Designing a nanobody against the hydrogenase maturation factor HypA

How does a binder hold a largely helical surface where greasy and charged groups lie side by side? That was the problem at this site on HypA, from the Terrabacteria group. Burying leucine and aromatic rings can pay well, but taking water away from a nearby lysine or glutamate carries a cost.

The target sequence: MHELSIAKSLIELACGEAEKVDRAVEAVHIKVGAMSGVVPETLVYAYEFVSQGTILEGSRLIIEDVPVTIFCQPCGKLQELSGIQSFACPECGAVSSDLRAGRELEITALEVACAAGDRG

The starting nanobody: QVQLQESGGGLVQPGGSLRLSCAASGRLSSDYFTSWFRQAPGKEREFVAVADGKNGNTFYADSVQGRFTVSRDDAKNTVYLQMNSLKPEDTAVYYCAILDFPDYGSYYEYWGQGTQVTVSS

Every structure and binding outcome here came from computer prediction, with nothing measured. Residues are numbered sequentially along each chain, without antibody numbering conventions. Mutations were always in the binder, and each candidate was built on and compared with the template, the best design up to that point.

Candidate 1. With A97I+Y104L, the binder was predicted to grip the target worse. In the template's CDR3, Ala97 had rested against target Met1 and Tyr104 against target Glu12. The candidate had no reliable placement. A branched isoleucine may have crowded Met1, or leucine may have made a poor neighbor for a carboxylate.

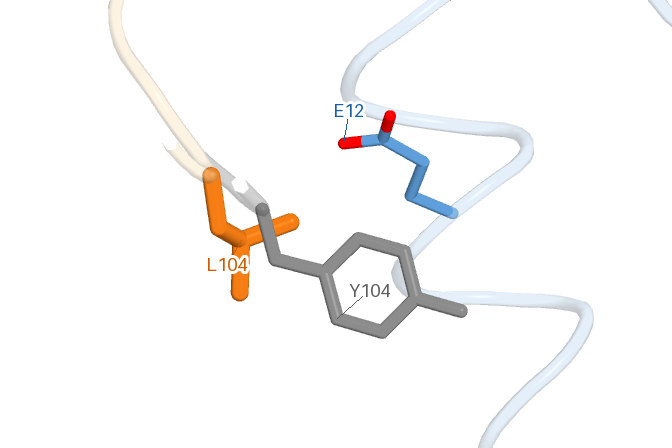
Y104L beside target Glu12, with the old side chain gray, the new one orange and target residues blue. Throughout, dashed lines are the polar contacts of just the one model drawn; a bond that most other predictions lack is treated as absent in the text.

Candidate 2. For S35W+T58L+Y107V, the computed call was weaker binding. Binder Ser35 in CDR1 had grazed target Met1 and Leu4, Thr58 in CDR2 had grazed target Phe49, and Tyr107 in CDR3 had lain against target Ser5. No dependable complex emerged, and the loss could not be assigned to any one mutation.

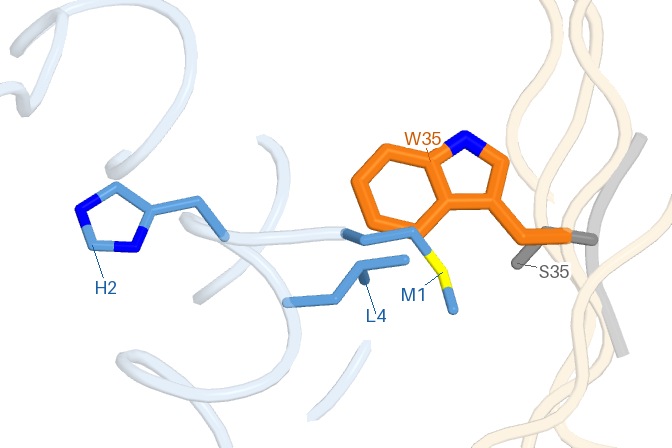
S35W laid onto the earlier design's pose, near target Met1, His2 and Leu4.

Candidate 3. The predicted effect of S35W+T58L+F59L was unfavorable. Besides altering the same two light contacts, it removed a CDR2 ring, Phe59, that had packed against target Tyr45 and Phe49. The binding geometry was again uncertain. Both this candidate and the last carried Trp35 and Leu58, but neither residue had been tested alone.

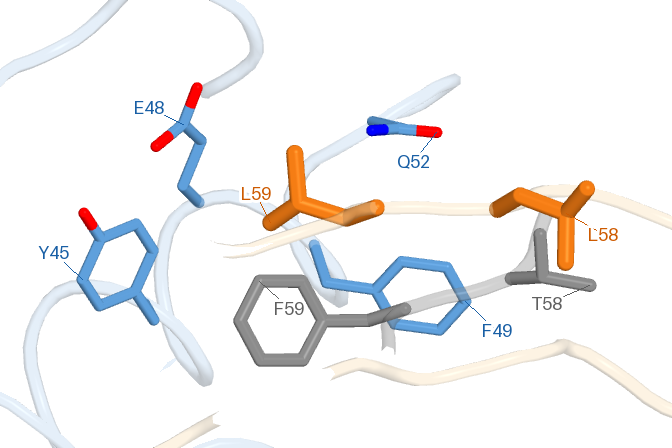
F59L and T58L with target Tyr45, Glu48, Phe49 and Gln52.

Candidate 4. G53S+T58L+F59L was expected to benefit binding, and it became the template. Binder position 53 in CDR2 made no lasting contact as glycine or serine, and Leu58 only brushed target Phe49, as threonine had. Binder Leu59 kept Phe49 but lost target Tyr45. These contacts did not explain the gain, though Leu58 and Leu59 were evidently acceptable here.

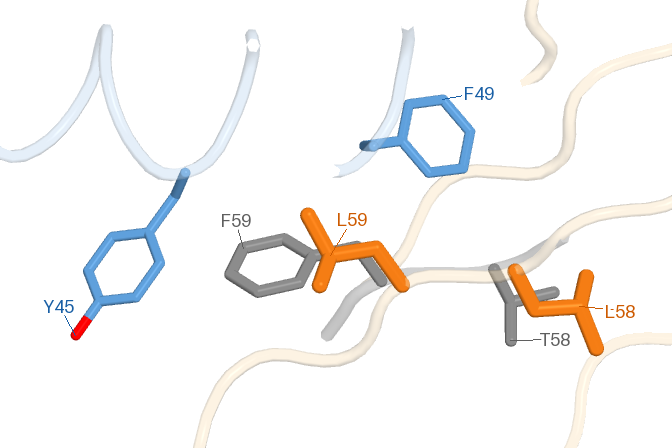
F59L and T58L beside target Tyr45 and Phe49.

Candidate 5. The V50M variant, modelled with the target, seemed a far weaker binder. The binder's Val50, in CDR2, had packed against target Phe49, and with methionine no convincing pose remained. Both residues are hydrophobic, so the longer, more flexible chain was probably a poor fit.

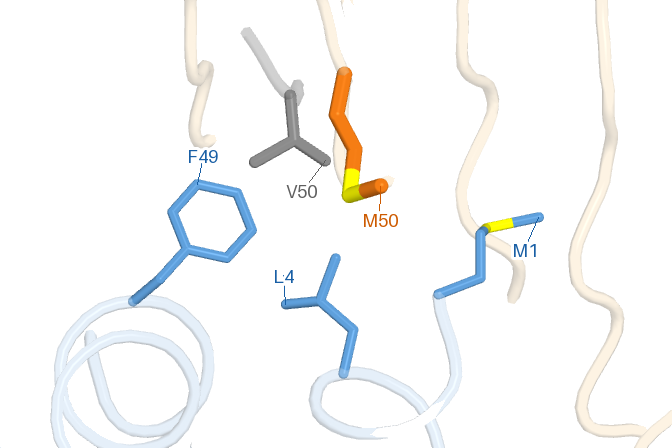
V50M among target Met1, Leu4 and Phe49.

Candidate 6. Introducing S30D+F33L into CDR1 sharply decreased predicted affinity. Binder Ser30 had made no steady contact, whereas Phe33 had reached across the target's Leu4, Phe49 and Val50. The candidate could not be placed with confidence. Loss of the ring was the likelier cause, although the added charge was not excluded.

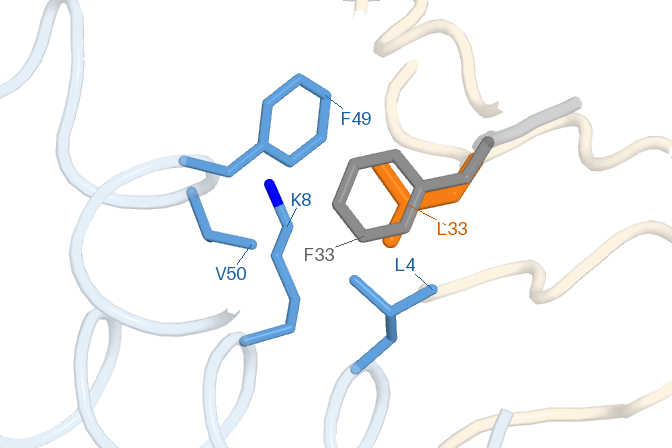
F33L facing target Leu4, Lys8, Phe49 and Val50.

Candidate 7. With A51R+D52I+L59I, the modelled grip was far worse. All three CDR2 residues had bordered target Phe49, with Ala51 only just reaching it, and the new arrangement was unresolved. A bulky cation in place of alanine, or either branched isoleucine, could have disturbed the packing around that ring.

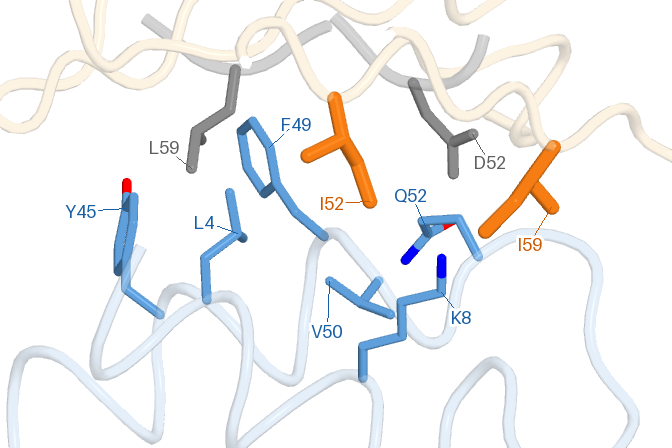
D52I and L59I near target Tyr45, Phe49, Val50 and Gln52.

Candidate 8. For L99V, the computed call was much weaker binding. Leu99 in CDR3 had packed on target Met1, and the valine variant found no settled position. Valine is shorter and branches closer to the backbone, so it plausibly fell short of the target's N-terminus.

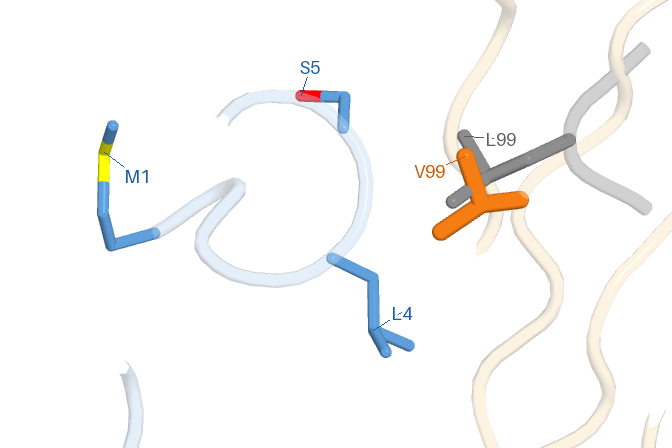
L99V beside target Met1, Leu4 and Ser5.

Candidate 9. The reversion L58T had essentially no predicted effect, and the template kept Leu58. Either side chain made only glancing contact with target Phe49. This suggested that the gain in candidate 4 had come from G53S, F59L or both.

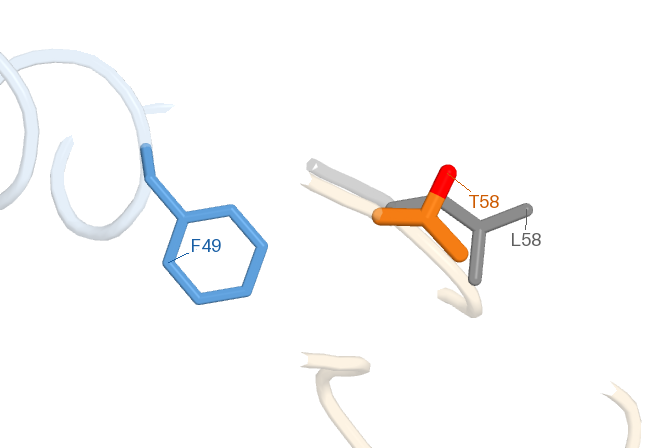
L58T next to target Phe49.

Candidate 10. F33L alone was expected to be highly detrimental to binding. The ring's contacts with target Leu4, Phe49 and Val50 gave way to an ill-defined complex. This mutation was therefore enough to account for candidate 6, presumably because leucine covered too little of the patch.

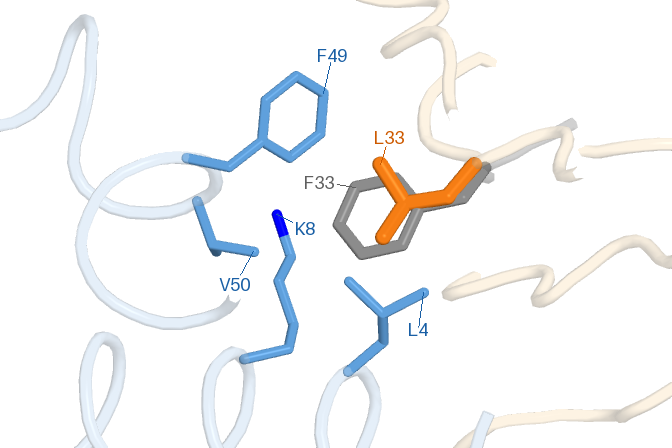
F33L with target Leu4, Lys8, Phe49 and Val50.

Candidate 11. The F33W variant appeared in the model to be a stronger binder, and it became the template. Tryptophan retained target Leu4, Phe49 and Val50 and added Lys8, whose long side chain can lie along an indole. Elsewhere, binder Arg45 formed a salt bridge with target Glu3, and binder Phe47 and Leu59 gained packing on target Tyr45. Binder Asp31 lost both its salt bridge to target Lys8 and its unfavorable proximity to target Glu12, while binder Asn55 lost a hydrogen bond to the target's Gln52 backbone. Leucine, phenylalanine and tryptophan together suggested that position 33 rewarded a broad aromatic surface.

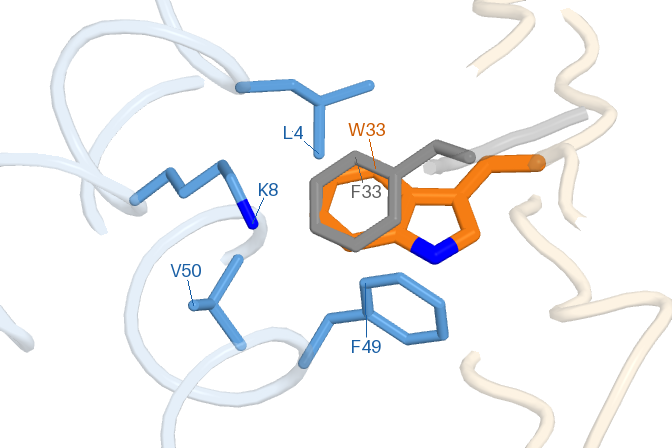
F33W among target Leu4, Lys8, Phe49 and Val50.

Candidate 12. Introducing S35Q+N57H+L99V greatly lowered computed affinity. Binder Ser35 had skimmed target Met1 and Leu4, Asn57 in CDR2 had packed against and hydrogen-bonded to target Gln52, and Leu99 had covered target Met1 and Leu4. No trustworthy pose was found. L99V had already been damaging alone, so little could be concluded about the other two mutations.

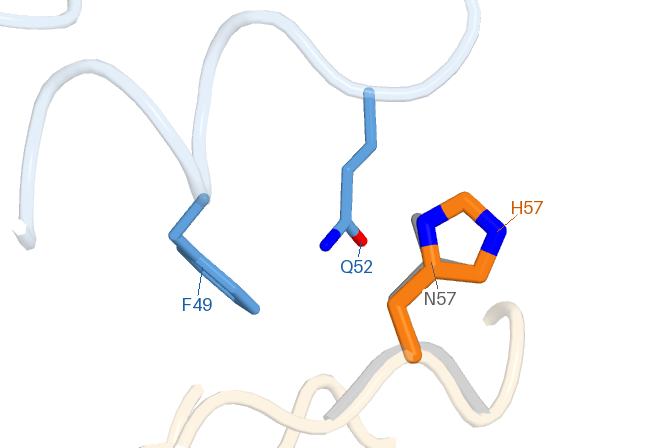
N57H laid onto the earlier design's pose, beside target Phe49 and Gln52.

Candidate 13. With L59N+L99W+F101N, the binder was predicted to hold the target far less well. Binder Leu59 had packed on target Tyr45, Glu48 and Phe49, Leu99 on target Met1 and Leu4, and Phe101 in CDR3 on target Lys8. The complex became uncertain. Two small polar amides may have sacrificed nonpolar packing, or tryptophan may have overfilled position 99.

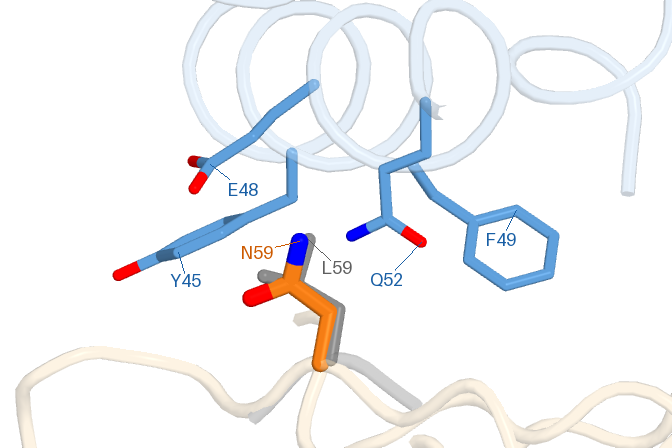
L59N laid onto the earlier design's pose, near target Tyr45, Glu48, Phe49 and Gln52.

Candidate 14. For A97W, the computed call was a steep loss of binding. Binder Ala97 had sat against target Met1, and the variant had no clear docking position. There was probably little room at this base of CDR3, an inference consistent with the isoleucine in candidate 1.

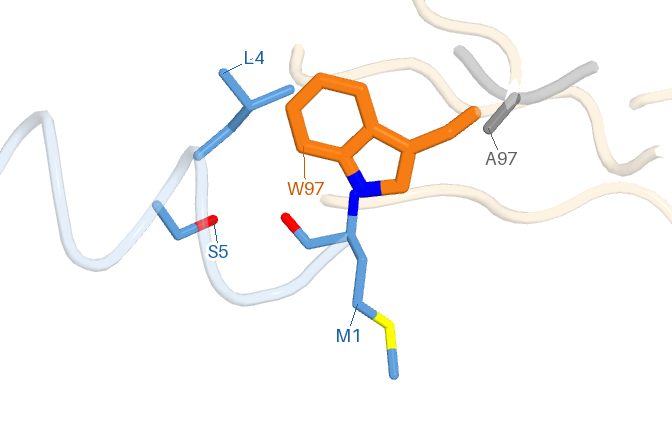
A97W near target Met1, Leu4 and Ser5.

Candidate 15. The predicted effect of S35W+Y107V was strongly favorable, and it became the template. Where serine had scarcely reached target Met1 and Leu4, binder Trp35 packed against target Leu4, Thr42 and Ala46. Binder Val107 still touched target Ser5, without tyrosine's hydrogen bond. In the framework, Phe37 traded target Met1 for Leu4, Arg45 hydrogen-bonded to target Thr42, and Phe47 made a backbone hydrogen bond with target Glu41. Binder Trp33 released target Leu4, and binder Ala61 released target Tyr45.

The new indole plausibly filled space between the target's helices, though the two mutations were not separated. Candidate 2 had carried this same pair and fared worse. It had lacked only Trp33, Ser53 and Leu59, so the benefit apparently depended on one or more of them.

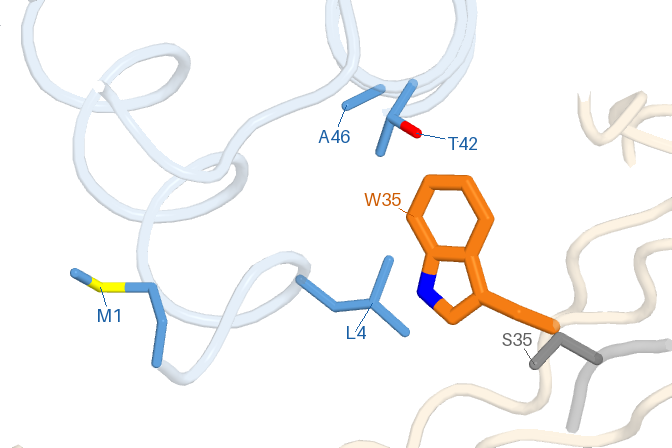
S35W among target Met1, Leu4, Thr42 and Ala46.

That last candidate was the best overall. It carried F33W+S35W+G53S+T58L+F59L+Y107V, had a confidently modelled interface and was predicted to bind far better than the start.

The final sequence: QVQLQESGGGLVQPGGSLRLSCAASGRLSSDYWTWWFRQAPGKEREFVAVADSKNGNLLYADSVQGRFTVSRDDAKNTVYLQMNSLKPEDTAVYYCAILDFPDYGSVYEYWGQGTQVTVSS

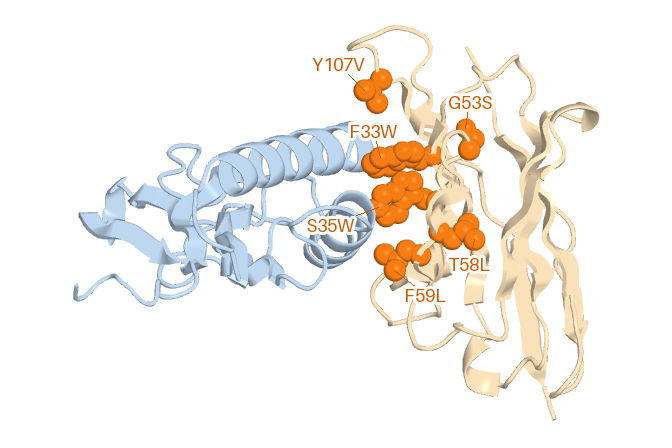
The final complex, with the target pale blue, the binder pale orange and side chains that differ from the start as orange spheres.

So what did this target want? The predictions favored broad nonpolar coverage of its Leu4, Tyr45 and Phe49. On the binder, that meant tryptophan at 33 against target Lys8, Phe49 and Val50 and, in the right surroundings, another at 35 against target Leu4, Thr42 and Ala46. They also favored a compact valine at binder position 50, leucine at 99 and a small alanine at 97. Leucine served at 59 and valine at 107, while 58 accepted leucine or threonine.

Polar groups complemented this core in the final model. Binder Arg45 paired with target Glu3, and binder Glu109 hydrogen-bonded to the backbone of target Glu3, Leu4 and Ser5, as suits an acid at the start of a helix, although neither position was varied. The predictions argued against shrinking binder positions 33 or 99, lengthening 50 or adding bulk at 97, and against dismissing a mutation because it had fared badly in one combination.